Design review of an antibody Fv against the RimM PRC barrel domain

This site asked a binder to handle several kinds of chemistry at once: a hydrophobic surface of leucine, proline and phenylalanine, a glycine-rich loop offering mostly backbone, and nearby charges of both signs. It lay on the PRC barrel domain of ribosome maturation factor RimM from Methylorubrum extorquens. Nothing was measured experimentally, and all structures and binding effects described here were computational predictions.

Target sequence: DEDEFFLTDLIGLTVEDGAGTVIGTIVAVPNFGGGDLLEIRPAAGGPTALLPFTKAFVPSLDIAGGKVVADPPDDL

Starting Fv: VH: QVQLQESGPGLVKPSQTLSLTCSFSGFSLSTSIVQVGWIRQPSGKGLEWLAHILWDGEESYNPSLKSRLTISKDTSKNQVSLKITSVTAADTAVYFCAHEDIYDPDLNYWGQGTLVTVSS VL: DIQMTQSTSSLSASVGDRVTITCRASQSIIRLLNWYQQKPGKAVKLLIYYSYVLVSGVPSRFSGSGSGTDYTLTISSLQQEDFATYFCQQSFSSSWTFGQGTKLEIK

Here is the predicted structure of the unmutated complex.
Amino acid sequence: DEDEFFLTDLIGLTVEDGAGTVIGTIVAVPNFGGGDLLEIRPAAGGPTALLPFTKAFVPSLDIAGGKVVADPPDDL
Amino acid sequence: QVQLQESGPGLVKPSQTLSLTCSFSGFSLSTSIVQVGWIRQPSGKGLEWLAHILWDGEESYNPSLKSRLTISKDTSKNQVSLKITSVTAADTAVYFCAHEDIYDPDLNYWGQGTLVTVSS
Amino acid sequence: DIQMTQSTSSLSASVGDRVTITCRASQSIIRLLNWYQQKPGKAVKLLIYYSYVLVSGVPSRFSGSGSGTDYTLTISSLQQEDFATYFCQQSFSSSWTFGQGTKLEIK
Repeated sequence: DEDEFFLTDLIGLTVEDGAGTVIGTIVAVPNFGGGDLLEIRPAAGGPTALLPFTKAFVPSLDIAGGKVVADPPDDL
Repeated sequence: QVQLQESGPGLVKPSQTLSLTCSFSGFSLSTSIVQVGWIRQPSGKGLEWLAHILWDGEESYNPSLKSRLTISKDTSKNQVSLKITSVTAADTAVYFCAHEDIYDPDLNYWGQGTLVTVSS
Repeated sequence: DIQMTQSTSSLSASVGDRVTITCRASQSIIRLLNWYQQKPGKAVKLLIYYSYVLVSGVPSRFSGSGSGTDYTLTISSLQQEDFATYFCQQSFSSSWTFGQGTKLEIK
């Protein structure tokens, strides 16, 4: 149901919210054993944040267009 | 609609190998990006995770039981199997298989479970 | 090895009550915590993942909260169909662990 891709293809992609605002860049896709997380460097600066790679938090992917759309929790 | 059905021997003697099979309908293991796991529950007790196998074949095992467990996938039969060697009475439990879509947790399904009793 | 502790093994409550079930992890799991519902004769059902995200179709009276090591499941107005056993489970590591369960019974 999902398009196949390599997780490394996500590194470097721009993260936008639903309105198209750039909120950061994916710098890694760590997995501590329980599932894939996106490590995002915020556009505003500061430490990276971890976002679960799930439909609720990452509703769409546009790897060819160089971006993902995220709906992060308030404290991202 | 996704459905999971566990099947197993019902009764196993101590020291033997317990073999369980999870059969799927409503999706294909060969074309789906999912994780399938085995969880057990002794009578009146909590849930204990045993193993997972991912769509790409990656396996994970409960470290306390790892030496006795083997999970495998047969995509041509649309089945996932679990073997537990050298069983004892402590392995008596209801055994569940569970399907989890890695990207969409709304697509999380468990079977009804199958009871396995280890008795002489 | 991440231990999950549900300190209350059973609760008695009435229809309409607000019920809170707690779960503590032995280390921070950064909200990678699920809640499951188990009823006799029924398949186990995932209710909540990532501490607070409701699975589609789960009634809005269910909510989750918490971060770090301390997590809660709340049912705001208990219904007849909510009497069940509830398990928390950490999904931070590949070695999933479950809490012992909290059985919610009719008072």

Residues were numbered sequentially along each chain, without an antibody numbering scheme. In the starting model, light-chain L32, Y50, Y52 and V53 covered the hydrophobic surface formed by target L37, P52, F57 and P73. Light-chain F92 and S94 paired with the backbone of target G34 and G33, respectively, and light-chain R31 formed a salt bridge with target D75. Heavy-chain Y103, D104 and P105 lay along target F53, T54 and K55, with D104 bridging to the lysine's charge.

Each mutant was built from and compared with the reference, meaning the best design up to that point. The starting Fv was the first reference.

1. Light-chain S94M changed a CDR-L3 serine that rested against target G33 and shared a backbone hydrogen bond with it. Predicted affinity was about the same, and the change was not kept. The methionine backbone bonded to target F32 instead, while light-chain F92 lost its backbone bond to target G34. The pairing along this loop appeared to rearrange without net benefit.

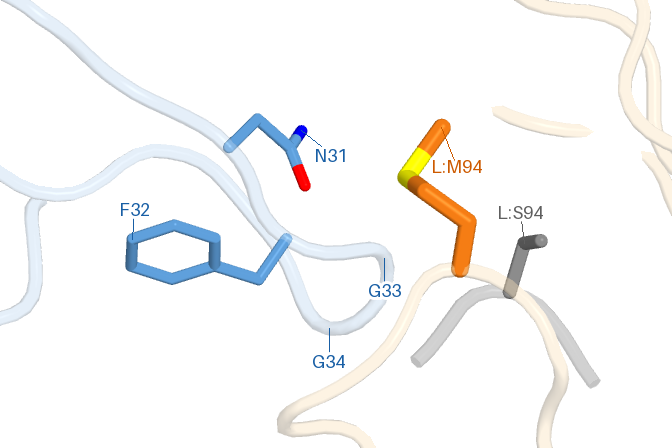
Light-chain S94M near target N31, F32, G33 and G34, with the old side chain in gray, the new one in orange and target residues in blue. Only one of the repeated predictions is pictured each time, with dashes for its possible hydrogen bonds; a bond that most other predictions lack is treated as absent in the text.

2. Heavy-chain E100T replaced a CDR-H3 glutamate that had no persistent contact with the target. Predicted affinity was higher, and this mutant became the reference. Threonine made no lasting contact either, so direct interactions did not explain the gain. Removing a negative charge may have suited this acidic target, or the smaller, branched residue may have supported the loop's shape.

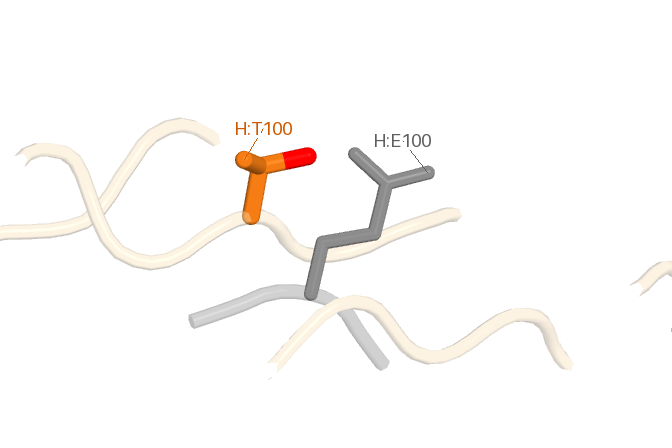
Heavy-chain E100T, with no target residue close enough to be drawn.

3. Light-chain R31G removed the CDR-L1 side chain that formed the salt bridge with target D75. The mutant was expected to be a weaker binder and was set aside. Glycine had no stable contact with the target. Loss of the charge pair was the likeliest cause, although added backbone flexibility could have contributed.

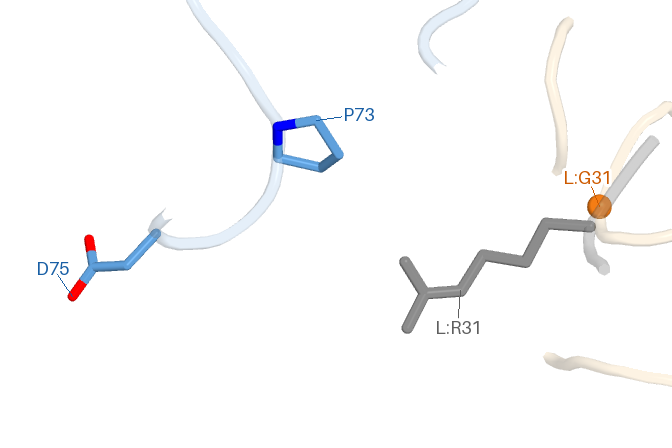
Light-chain R31G beside target P73 and D75.

4. Light-chain Y50W enlarged a CDR-L2 aromatic ring that lay against target P52 and F57. Predicted affinity came out lower, so tyrosine stayed. Tryptophan touched the same residues, leaving no lost contact to account for the result. Its bulkier indole may have fitted less comfortably against the proline and phenylalanine rings.

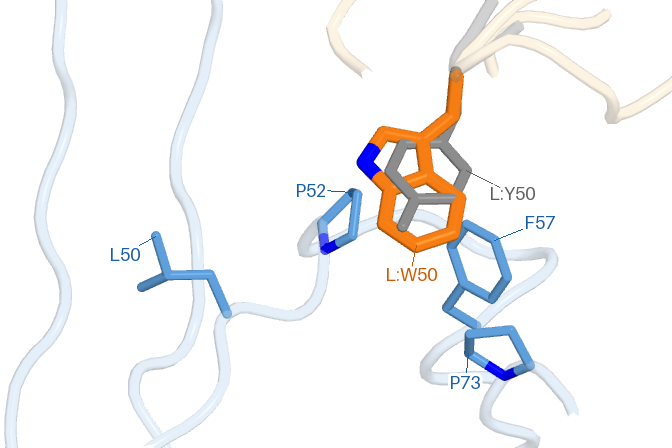
Light-chain Y50W with target L50, P52, F57 and P73.

5. Light-chain R31H put an imidazole in place of the arginine group paired with target D75. This gave a lower predicted affinity, and the reference stood. Histidine only grazed the aspartate. Being shorter and mostly uncharged at neutral pH, it probably could not replace the salt bridge, a reading consistent with the glycine mutant.

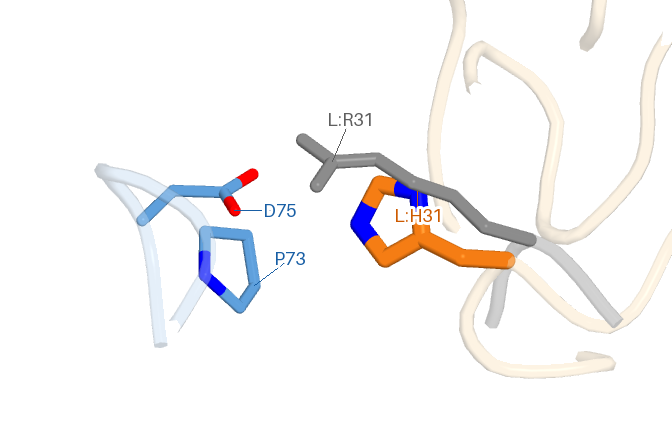
Light-chain R31H beside target P73 and D75.

6. Light-chain S94G removed a serine side chain from a position that, in the current reference, only brushed target F32 and G33. Predicted affinity was essentially unchanged, and serine was retained. Glycine formed a backbone hydrogen bond with target G33. Together with the methionine result, this suggested that the position worked through its main chain and cared little about the side chain.

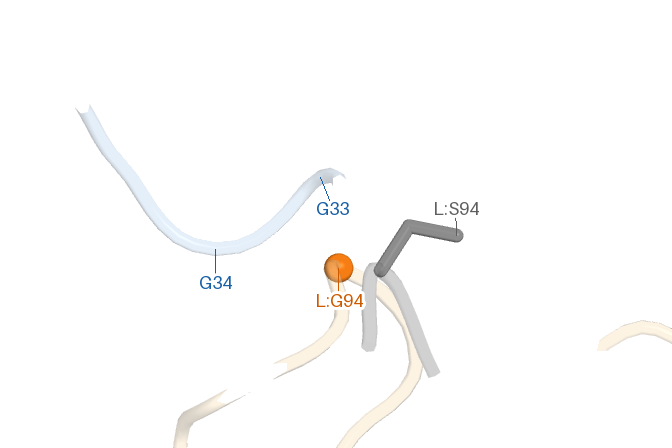
Light-chain S94G near target G33 and G34, with the old binder laid onto the new pose.

7. Light-chain W96R introduced a positive charge at a CDR-L3 tryptophan with no regular target partner. The mutant was expected to bind about as well as the reference and was not carried forward. Arginine lay against target G34 and hydrogen-bonded to its backbone, but heavy-chain Y103 lost its packing with target F53. That loss, or the cost of stripping water from arginine, may have offset the new bond.

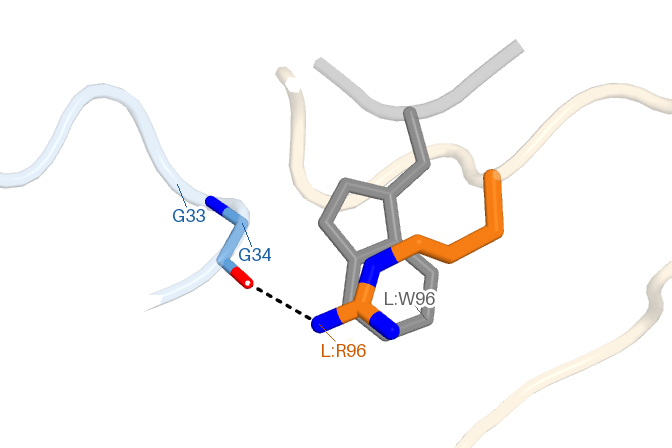
Light-chain W96R with target G33 and G34.

8. Light-chain S91M lengthened a CDR-L3 residue that made glancing contact with target G34. Predicted affinity stayed level, and the reference was kept. Methionine likewise only skimmed that glycine, so its additional hydrophobic surface apparently found little on the target to cover.

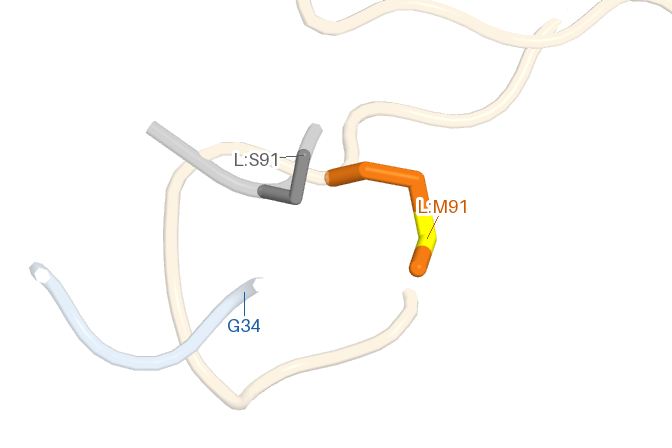
Light-chain S91M next to target G34.

9. Light-chain Y50M exchanged the ring resting on target P52 and F57 for a flexible, nonaromatic side chain. Predicted affinity was far lower, and the change was dropped. The complex could not be modelled with confidence, so no new contacts could be assigned. Given the tryptophan result, hydrophobic character alone seemed insufficient here, and tyrosine's size and flat shape probably mattered.

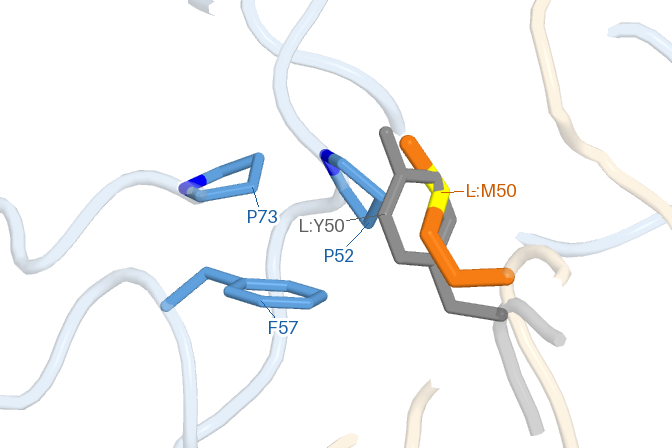
Light-chain Y50M with target P52, F57 and P73.

10. Heavy-chain D104E extended a CDR-H3 aspartate that, in the current reference, touched target K55 without a salt bridge. There was no appreciable shift in predicted affinity, and aspartate remained. Glutamate kept the packing and formed a salt bridge with the lysine. Competition from water and the cost of ordering a longer side chain may have cancelled the benefit.

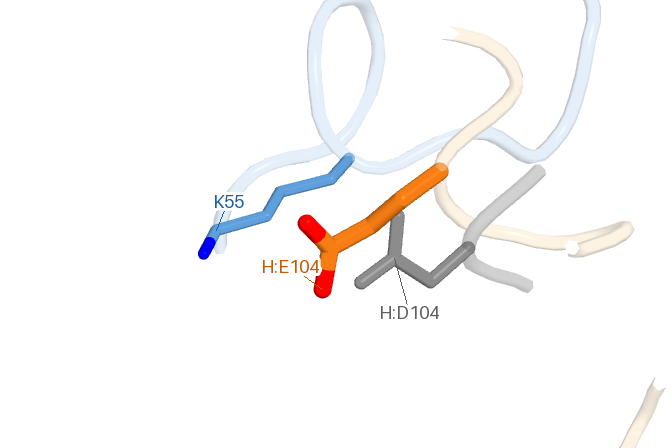
Heavy-chain D104E beside target K55.

11. Heavy-chain L54Y placed an aromatic ring at a CDR-H2 leucine that had no sustained target contact. The mutant was expected to be a comparable binder and was not adopted. Tyrosine just reached target G33, and light-chain S94 gained a hydrogen bond to that glycine's backbone. These additions were presumably too marginal to matter.

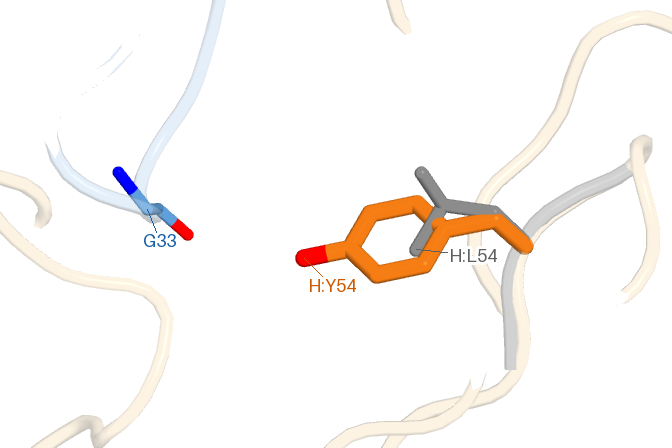
Heavy-chain L54Y near target G33, with the old binder laid onto the new pose.

12. Light-chain W96G removed the whole side chain of the CDR-L3 tryptophan, which lacked a steady partner on the target. Predicted affinity was similar, and the reference remained in place. Glycine made no lasting contact either. Since tryptophan, arginine and glycine fared alike, this side chain seemed to contribute little to modelled binding, though any role in Fv stability was left open.

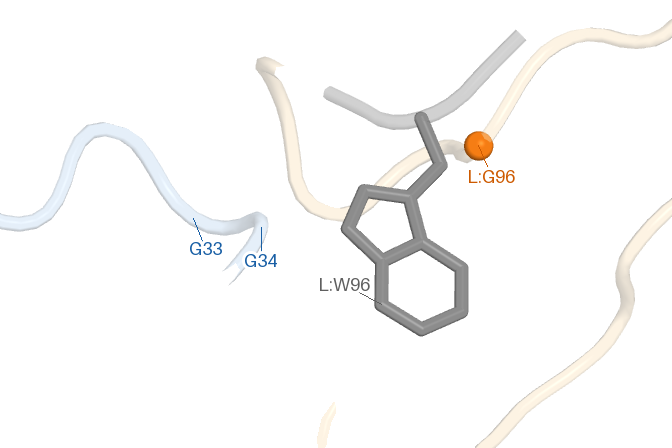
Light-chain W96G with target G33 and G34.

13. Heavy-chain I33G removed a branched CDR-H1 side chain that lay against target E4. Predicted affinity was far higher, and the mutant, which also carried heavy-chain E100T, became the reference. Glycine itself had no stable target contact, but heavy-chain Y103 changed partners. It gained packing and a hydrogen bond with target D36, while giving up packing with target T54 and K55 and a bond to the backbone of target V58. Removing a hydrophobic group from beside a carboxylate, or freeing the loop, may have let the heavy chain settle into a better position.

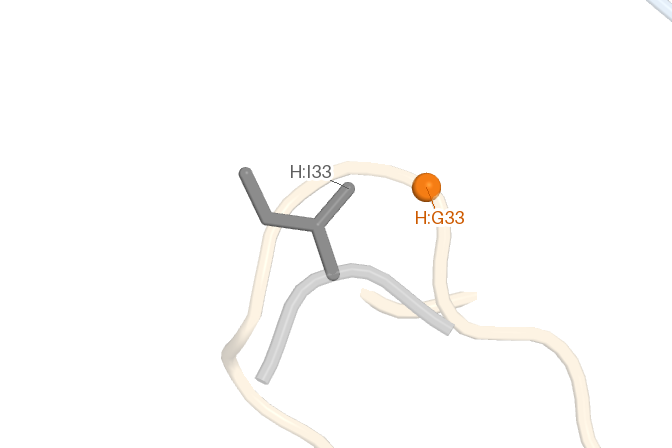
Heavy-chain I33G, with the old binder laid onto the new pose and no target residue close enough to be drawn.

14. Light-chain Y50W was made again in the new reference, where the tyrosine still sat against target P52 and F57. This mutant was expected to be a much weaker binder and was discarded. Tryptophan kept those partners, but neighbouring light-chain Y52 lost its contact with target F57. The larger ring may have crowded the surrounding packing, in line with the poor fit inferred earlier.

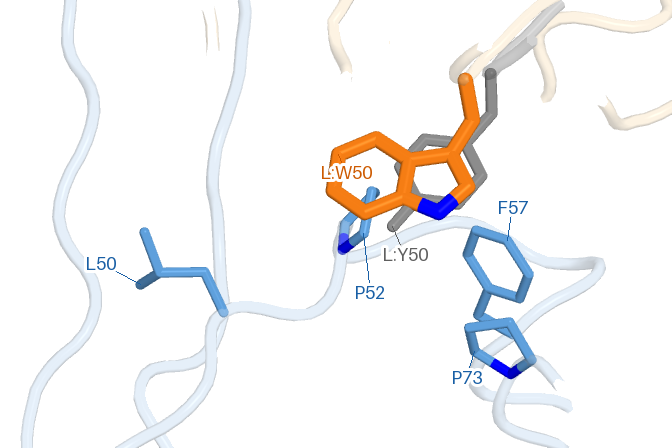
Light-chain Y50W among target L50, P52, F57 and P73.

15. Heavy-chain D56N neutralized a CDR-H2 aspartate that made no consistent contact with the target. Predicted affinity hardly moved, and the change was left out. Asparagine also found no partner. Removing negative charge was therefore apparently not a general route to improvement against this acidic domain.

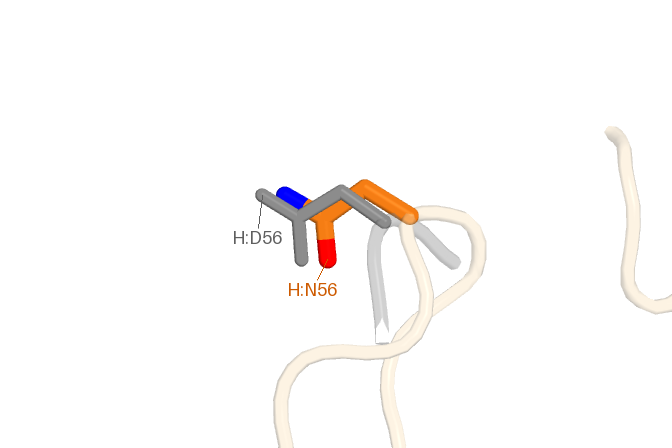
Heavy-chain D56N, with no target residue near enough to be shown.

16. Heavy-chain L54S put a small polar residue at the CDR-H2 leucine, which still had no stable target contact. The mutant was expected to be a stronger binder and became the reference. Serine did not engage the target either, so the contacts left the gain unexplained. Because tyrosine had been neutral in an earlier reference, the benefit may have come from reduced bulk or better solvation, possibly dependent on heavy-chain I33G.

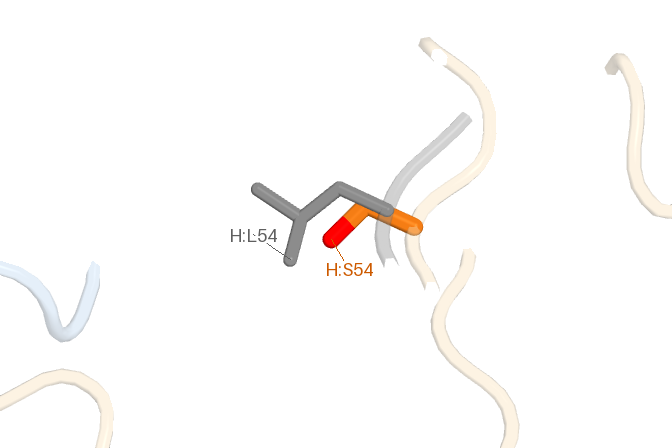
Heavy-chain L54S, with no target residue close enough to be drawn.

The best design was mutant 16, which combined heavy-chain E100T, I33G and L54S with the original light chain. Its predicted affinity was far higher than that of the starting Fv, and its interface was modelled with confidence.

Final Fv: VH: QVQLQESGPGLVKPSQTLSLTCSFSGFSLSTSGVQVGWIRQPSGKGLEWLAHISWDGEESYNPSLKSRLTISKDTSKNQVSLKITSVTAADTAVYFCAHTDIYDPDLNYWGQGTLVTVSS VL: DIQMTQSTSSLSASVGDRVTITCRASQSIIRLLNWYQQKPGKAVKLLIYYSYVLVSGVPSRFSGSGSGTDYTLTISSLQQEDFATYFCQQSFSSSWTFGQGTKLEIK

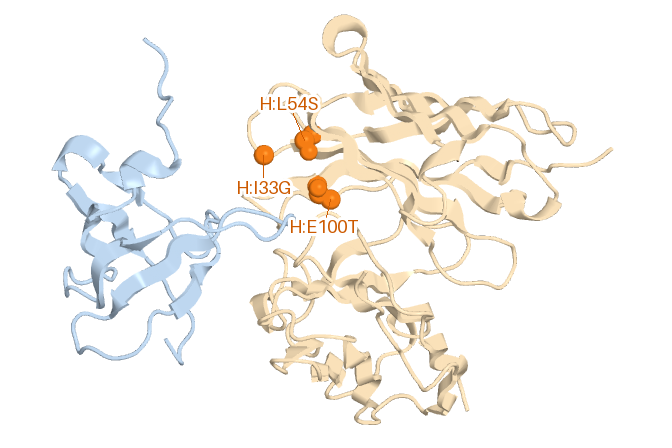
The whole final complex, with the target in pale blue, the binder in pale orange and side chains that differ from the start as orange spheres.

The predictions favored tyrosine at light-chain position 50, against target P52 and F57, and the long, positive arginine at light-chain position 31, opposite target D75. Light-chain L32, Y52 and V53 completed the hydrophobic cover on target L37, P73 and F57, respectively. Along the glycine-rich loop, light-chain F92 lay against target F32 and bonded to the backbone of target G34, while light-chain S94 paired with target G33 and tolerated glycine or methionine.

Heavy-chain Y103 engaged target D36, F53 and the K55 backbone, flanked by heavy-chain I102 on target G35 and heavy-chain P105 on target T54. Either acidic residue served at heavy-chain position 104, beside target K55. Among these final contacts, only light-chain positions 31, 50 and 94 and heavy-chain position 104 were varied, so the other roles rested on the modelled structure alone.

Around this interface, the predictions favored smaller, uncharged residues at heavy-chain positions 33, 54 and 100, none of which ended up in steady contact with the target. Adding a hydrogen bond or salt bridge did not by itself raise predicted affinity. The changes to avoid, according to the predictions, were those that broke the charge pair with target D75 or replaced the tyrosine over target P52 and F57 with a larger ring or a flexible chain.